Side-chain swaps in a nanobody against a putative addiction module antidote protein

The target is a putative addiction module antidote protein from Pseudomonadota, and the sequence shown may be one domain of it.

Target sequence: MKTCAKHDDWLMCQLADVEFAAEYLNAASEDEDPASYLAALRKVVEARGGMAFVAEKTNLSRETLYRTLSSRGNPTIRTLNAVLKATGLRFGVSANAS

Starting nanobody (VHH): QVQLVESGGGLVQAGGSLRLSCAASGISFRPKSSAWYRQDPGKQRALVARIMPRGIIKYDDSVKGRFTISRDNAKNTVHLQMNSLKPEDTAVYYCNAFSYSKDAPYWGQGTQVTVSS

Here is the predicted structure of the unmutated complex.
Amino acid sequence: MKTCAKHDDWLMCQLADVEFAAEYLNAASEDEDPASYLAALRKVVEARGGMAFVAEKTNLSRETLYRTLSSRGNPTIRTLNAVLKATGLRFGVSANAS
Amino acid sequence: QVQLVESGGGLVQAGGSLRLSCAASGISFRPKSSAWYRQDPGKQRALVARIMPRGIIKYDDSVKGRFTISRDNAKNTVHLQMNSLKPEDTAVYYCNAFSYSKDAPYWGQGTQVTVSS
């Protein structure tokens, strides 16, 4: 059985599961505020390698990656796809359930 | 007020079956990741099974083929069908739901499952 050592680490432990991370980001994308998605993506990056690892995989400086994923950031589609790929994910779309 | 209430636990002989149920009020399971965890004395809670909003299911290796998680969105319930029970399955079982929008887990109070040899 997999366990986590601390209650506050529970979410980070869950985000190590790539399928949970995908659902986490998909849910965040339903919010109108892009800052919600960027906050979720920062957590996924931290859980799945960390900022330094992802910056290296995306060929960005750590400072640039941090700024791009900050609440005021506006990553390009190219940067977003690169960050997702570095964390074991890919961009996709689904139909609205209206 | 959010509540998760487990039921269906109890004492059963090895080889038997139990069906755990979790009813939610104040939240809906449909948009959430739902799960069953178990807790052994002195240990942290461990994932047994998870069903995600889009229907992806994960099981701990020790229960694959014996346990089935399911969700009934109309009744707002999650279930764990536990077949071929072993003494090693003895634990307190907790219902869990994770709200992606609130970034928050919810937990039930637990139900005891005891499997005698």

The site comprises the target's N-terminal loop and a helical surface where Trp10, Leu11, Phe20 and Tyr24 lie among charged residues, including Asp17, Glu19, Glu23 and Lys43. The nanobody meets it with CDR2, CDR3 and part of its framework. Numbering is sequential along each chain, without an antibody numbering scheme, and all swaps are in the binder. Structures and changes in binding are predictions throughout, and none has been measured.

1. S33Y+F98L is expected to leave binding about the same as in the starting design. In CDR1, Ser33 only grazes target Phe20, whereas Tyr33 lies against both Phe20 and Trp10. In CDR3, Leu98 keeps the hydrophobic target partners of Phe98: Trp10, Leu11, Phe20 and Tyr24. Binder Lys32 gains a salt bridge to target Glu30, but CDR2 loses contacts with target Gln14 and Glu19. Gains and losses may cancel, and neither swap is kept.

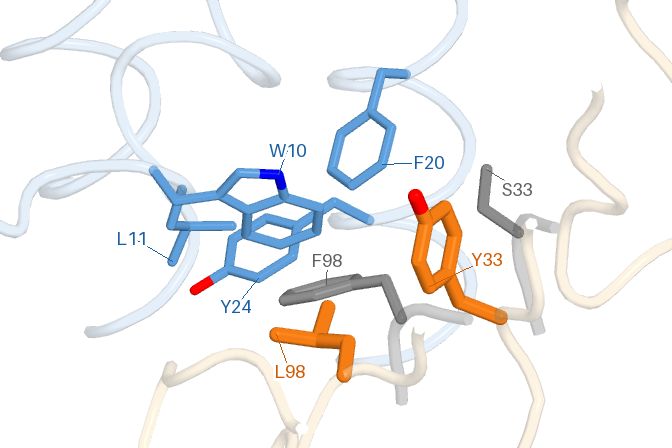
S33Y+F98L beside target Trp10, Leu11, Phe20 and Tyr24, with old side chains in gray, new ones in orange and target residues in blue. Here and below, any dashes link polar atoms that lie close in one sampled model; only those that persist from model to model count as bonds in the text.

2. R54N+K58H is predicted to destabilize the complex severely. Both positions are in CDR2, where Arg54 rests against target Glu23 and Asn26, and Lys58 forms a salt bridge with target Asp17. The mutant cannot be placed reliably on the target, so its contacts are unknown. Removing two positive charges beside an acidic surface is a plausible cause, although the share of each swap is unclear.

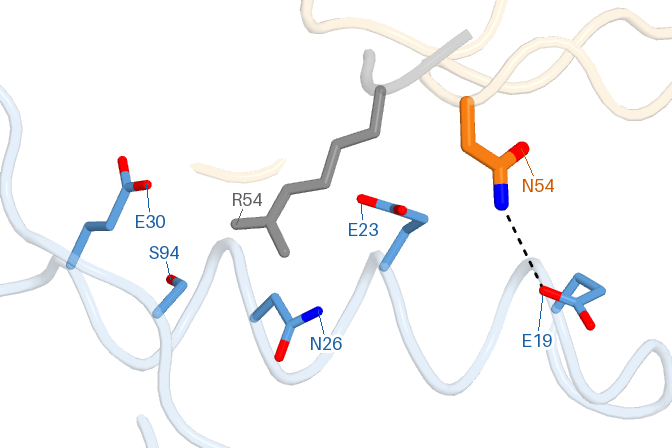
R54N with target Glu19, Glu23, Asn26 and Glu30.

3. R54D+F98M is expected to hurt binding greatly. Again no dependable binding geometry emerges. Asp54 would bring a negative charge close to target Glu23, and Met98 would replace a rigid ring with a flexible chain in the hydrophobic patch. Either or both could be responsible, and the starting design remains the best design so far.

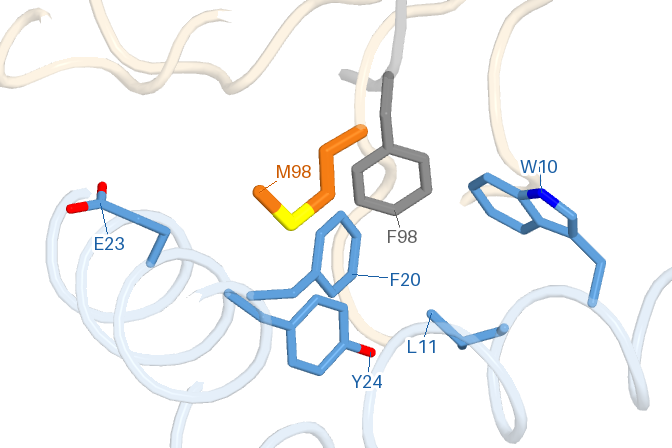
F98M with target Trp10, Leu11, Phe20, Glu23 and Tyr24.

4. With F98W+Y100R, predicted binding is essentially unchanged. Trp98 touches the same target residues as Phe98. Further along CDR3, Tyr100 lies across target Phe20, Glu23, Tyr24 and Ala27; Arg100 keeps only Tyr24 of these, but reaches Ala28 and forms a salt bridge with Asp31. CDR2 also loses contacts with target Glu19 and Glu23. The new ion pair may just offset the lost packing, and the mutant is not retained.

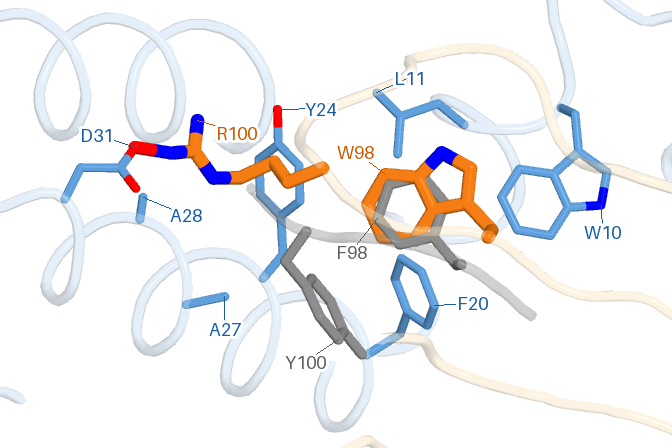
F98W+Y100R with target Trp10, Leu11, Phe20, Tyr24, Ala27, Ala28 and Asp31.

5. M52L is predicted to stabilize the complex. In CDR2, Leu52 sits against target Glu19, Phe20 and Glu23, as Met52 does. Nearby, binder Arg54 gains a backbone hydrogen bond to Glu23, while binder Arg50 gives up its hydrogen bond to target Gln14. The branched, less flexible leucine may seat the loop better against the helix. This mutant becomes the best design so far.

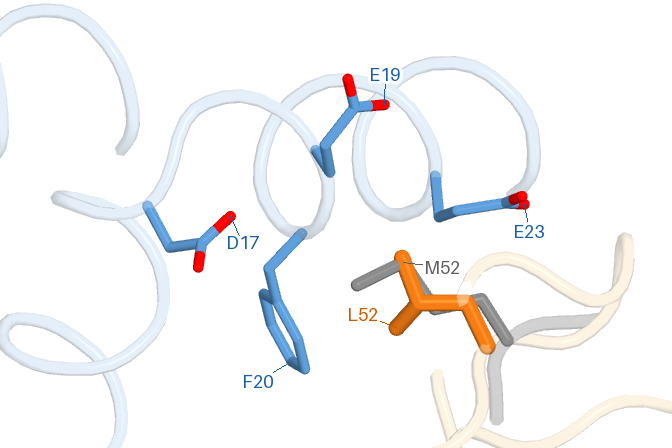
M52L with target Asp17, Glu19, Phe20 and Glu23.

6. R54Y, made on the Leu52 design, is expected to hurt. Arg54 here holds target Glu23 through a salt bridge, a backbone hydrogen bond and side-chain packing, of which Tyr54 preserves only the packing. Binder Tyr100 also loses touch with Glu23, although Arg50 recovers its bond to target Gln14. A neutral ring appears to be a poor substitute for a positive charge beside this glutamate.

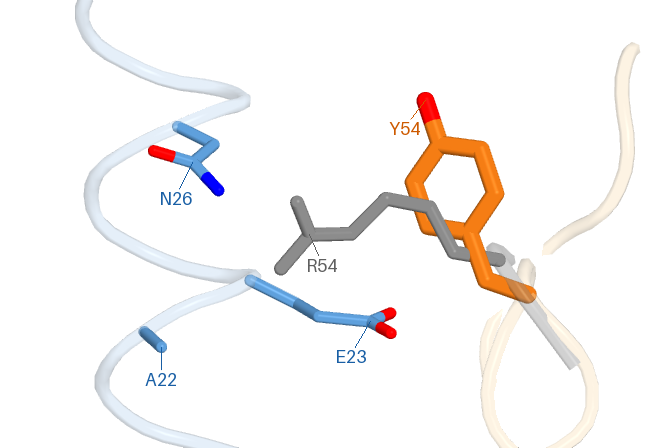
R54Y with target Ala22, Glu23 and Asn26.

7. On its own, K58H is predicted to destabilize the complex. The salt bridge from Lys58 to target Asp17 disappears, and His58 finds no lasting partner. Histidine is shorter and mostly uncharged at neutral pH, so it probably lacks both the reach and the charge needed here. This swap may therefore account for part of the loss in mutant 2.

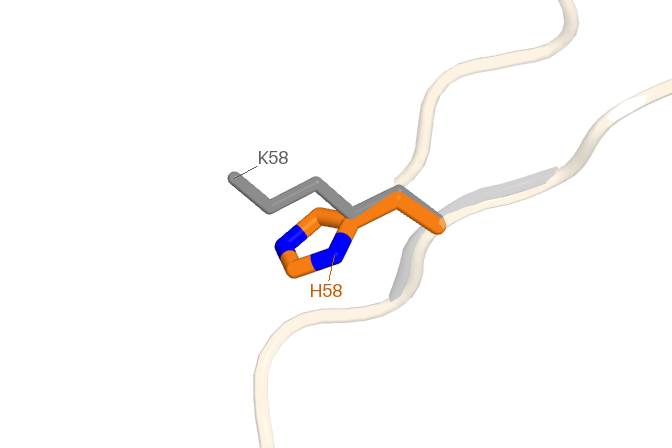
K58H, with the old binder laid onto the new pose and no target residue close enough to be drawn.

8. D103L is expected to hurt binding. In CDR3, Asp103 makes a hydrogen bond to target Tyr24 and a salt bridge to target Lys43. Leu103 still leans on Tyr24 but can form neither polar interaction. This edge of the hydrophobic patch seems to suit a carboxylate better than additional nonpolar surface.

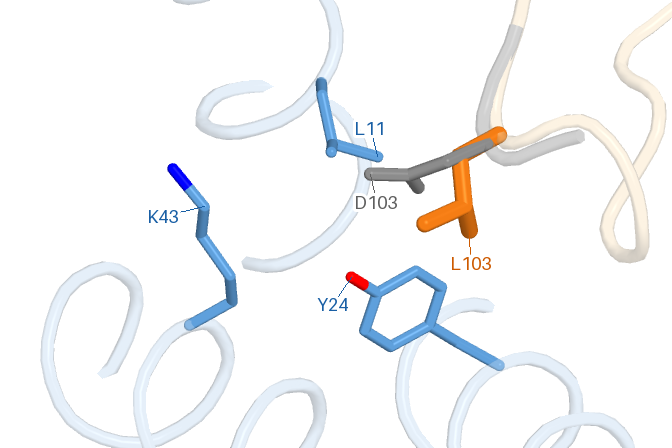
D103L with target Leu11, Tyr24 and Lys43.

9. For K58R+P105M, the prediction is a large destabilization of the complex. Before the swaps, Lys58 pairs with target Asp17 and Pro105, in CDR3, rests on target Trp10. The mutant has no trustworthy modelled position. Arginine keeps the charge but changes its geometry, while methionine is longer and more flexible than proline; without new contacts to inspect, the cause remains open.

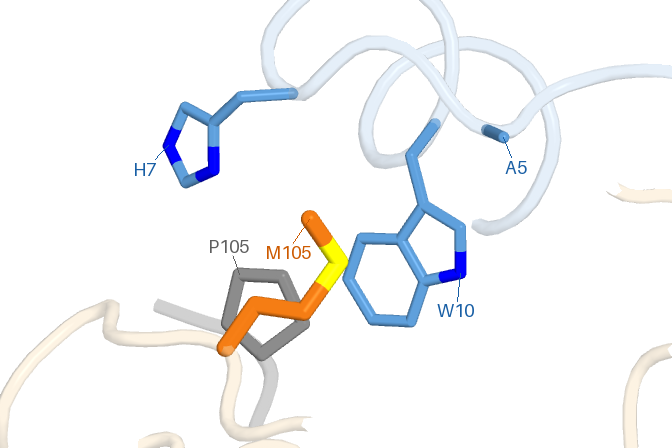
P105M with target Ala5, His7 and Trp10.

10. P53A+D103E is expected to help. In CDR2, Pro53 simply touches target Glu23, whereas Ala53 forms a backbone hydrogen bond with it, plausibly because alanine has the amide hydrogen that proline lacks. Glu103 keeps its charge but only brushes target Leu11 in this model, without the bonds of Asp103 to target Tyr24 and Lys43. Binder Asn96 gains contact with target Trp10. Neither swap can be credited separately, and both join Leu52 in the best design so far.

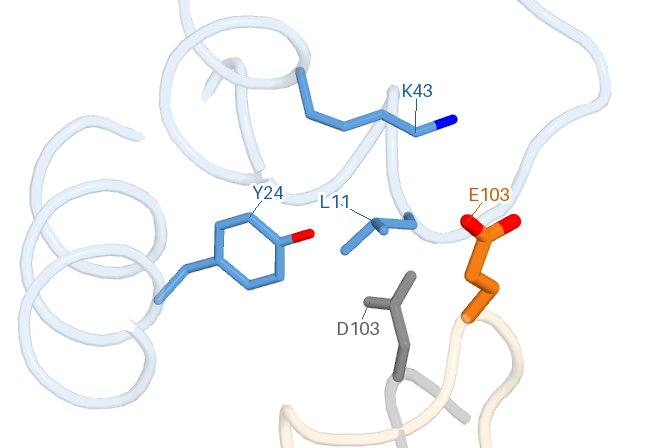
D103E with target Leu11, Tyr24 and Lys43.

11. S33I+F98W is predicted to destabilize the complex. Ile33 makes fuller contact with target Phe20 than Ser33 does, and Trp98 retains the partners of Phe98. However, binder Tyr100 shifts away from target Phe20 and Glu23 toward Ala28. Two larger side chains around Phe20 may crowd the tyrosine out of place.

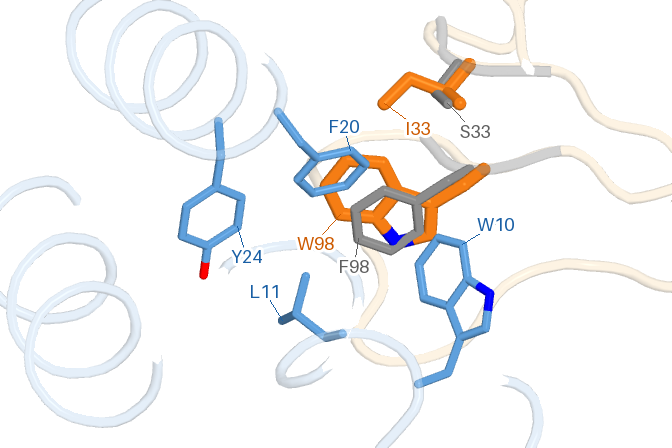
S33I+F98W with target Trp10, Leu11, Phe20 and Tyr24.

12. R54L+N96D is expected to hurt. Leu54 keeps the packing and backbone hydrogen bond that Arg54 makes with target Glu23, although it carries no charge. In CDR3, Asp96 has only a glancing contact with target Trp10, against which Asn96 rests, and framework Trp107 loses that partner too. The cost could come from looser packing around Trp10, the missing positive charge, or both.

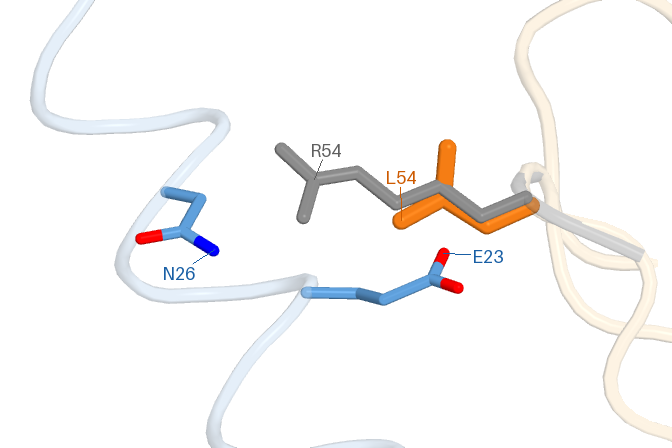
R54L with target Glu23 and Asn26.

13. Binding is also expected to suffer with N96D+Y100F. Asp96 again withdraws from target Trp10. Phe100, lacking the tyrosine hydroxyl, loses the hydrogen bond to target Glu23 as well as contact with Phe20. Binder Glu103 gains a hydrogen bond to target Tyr24, but framework Tyr37 loses its bond to target Gln14, and the contacts around target Met1 rearrange. Both Asp96 mutants fare worse, which hints that a charge beside Trp10 is unwelcome, although this swap is never tested alone.

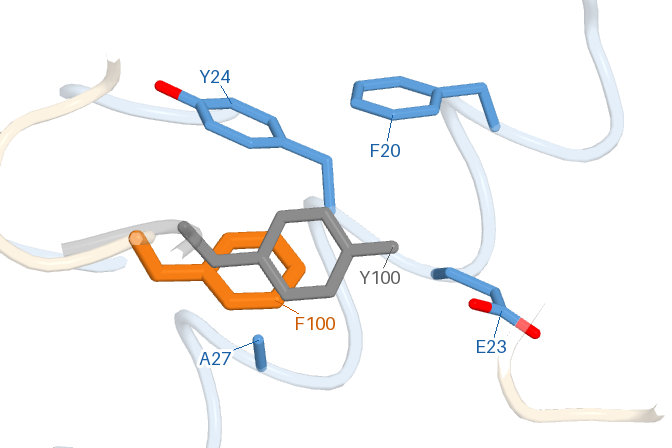
Y100F with target Phe20, Glu23, Tyr24 and Ala27.

14. P31D+P105V is predicted to stabilize the complex. Position 31, in CDR1, has no persistent target contact as either residue, and Val105 rests on target Trp10 as Pro105 does. The differences lie elsewhere: binder Glu103 gains packing and a hydrogen bond with target Tyr24, and Ser33 settles against target Phe20, while Arg50 leaves Phe20 and Asn96 leaves Trp10. Replacing the prolines may let the loops adjust, but the contacts at the swapped positions do not explain the gain. Both swaps are carried into the best design so far.

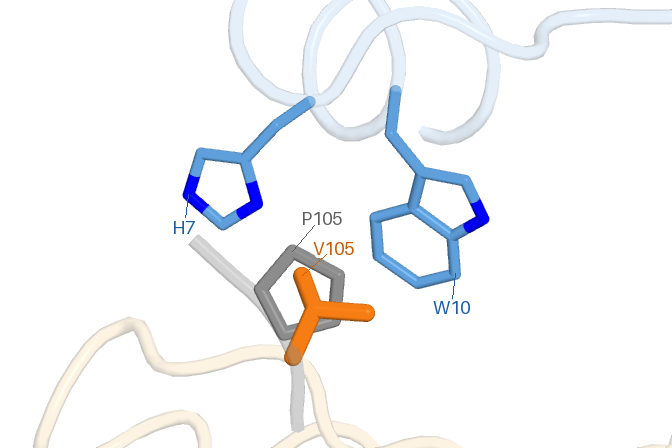
P105V with target His7 and Trp10.

15. R50H+F98W is expected to hurt. By this stage Arg50, in CDR2, forms a salt bridge with target Asp17, which His50 scarcely reaches. Trp98 once more keeps the hydrophobic contacts of Phe98, but a salt bridge between binder Glu103 and target Lys43 is lost. The two missing ion pairs are a likely explanation, though the effects of the swaps cannot be separated.

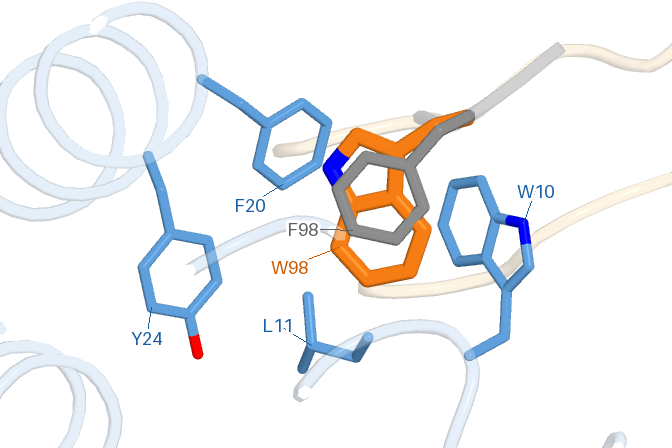
F98W with target Trp10, Leu11, Phe20 and Tyr24.

16. R50A+F98I is predicted to destabilize the complex sharply. No credible docked arrangement is obtained. Ala50 cannot pair with target Asp17, and the smaller, β-branched Ile98 may fill the hydrophobic patch less well than phenylalanine. The simultaneous weakening of two attachment points could explain the size of the loss.

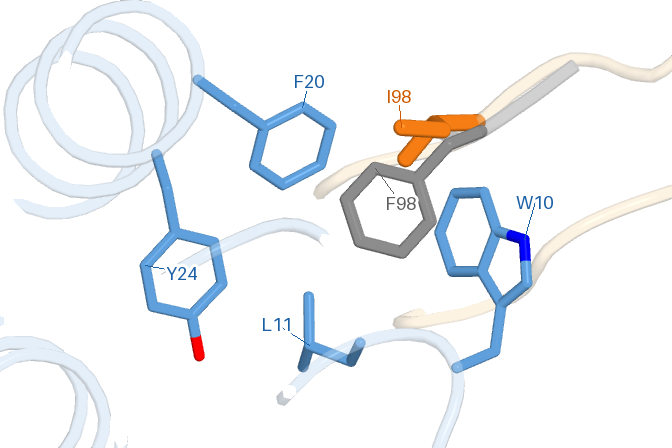
F98I with target Trp10, Leu11, Phe20 and Tyr24, the mutant being laid onto the earlier design's pose.

17. F98G alone is expected to hurt binding. With no side chain, Gly98 retains only a faint contact with target Trp10 and none with Leu11, Phe20 or Tyr24. Binder Glu103 loses its salt bridge to target Lys43, while Arg50 regains a hydrogen bond to target Gln14. The result suggests that the hydrophobic patch needs a substantial side chain to fill it.

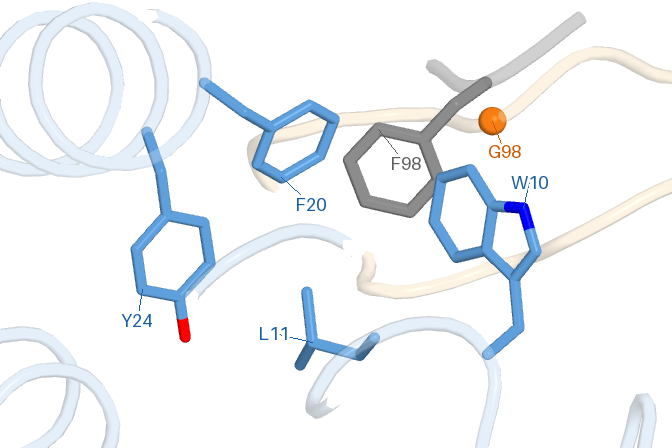
F98G with target Trp10, Leu11, Phe20 and Tyr24.

The best design overall is mutant 14, which carries P31D+M52L+P53A+D103E+P105V. It is predicted to bind far better than the starting nanobody, and its interface is modelled with confidence.

Final sequence: QVQLVESGGGLVQAGGSLRLSCAASGISFRDKSSAWYRQDPGKQRALVARILARGIIKYDDSVKGRFTISRDNAKNTVHLQMNSLKPEDTAVYYCNAFSYSKEAVYWGQGTQVTVSS

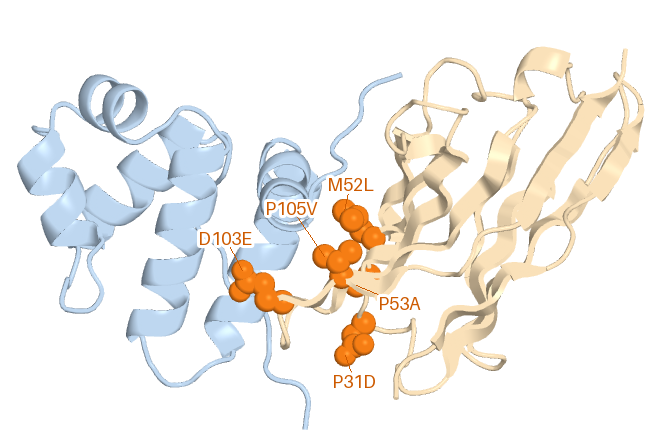
The final complex, with the target in pale blue, the binder in pale orange and side chains that differ from the start as orange spheres.

For this target, the predictions favor a hydrophobic center bordered by complementary charges. Binder Phe98 fills the patch formed by target Trp10, Leu11, Phe20 and Tyr24. Leucine and tryptophan each appear there in a pair with no net effect, but no mutant that replaces the phenylalanine improves. Binder Tyr100 adds ring contacts and a hydrogen bond to target Glu23. Val105 and Trp107 of the binder cover target Trp10, Tyr37 bonds to target Trp10 and Gln14, and other framework residues, untested here, hold the target's N-terminal loop.

Along the acidic side, the favored binder residues are Arg50 and Lys58 opposite target Asp17, and Arg54 opposite target Glu19 and Glu23. Leu52 is preferred to methionine, and Ala53 offers a backbone hydrogen bond to Glu23. An acidic residue at binder position 103 suits target Tyr24 and Lys43. Of the retained swaps, only M52L is shown to help in isolation.

The predictions argue against removing positive charge from CDR2, stripping the side chain from position 98, or putting leucine in place of the carboxylate at 103. On the weaker evidence of paired swaps, they also discourage aspartate at 96 and enlarging positions 33 and 98 together.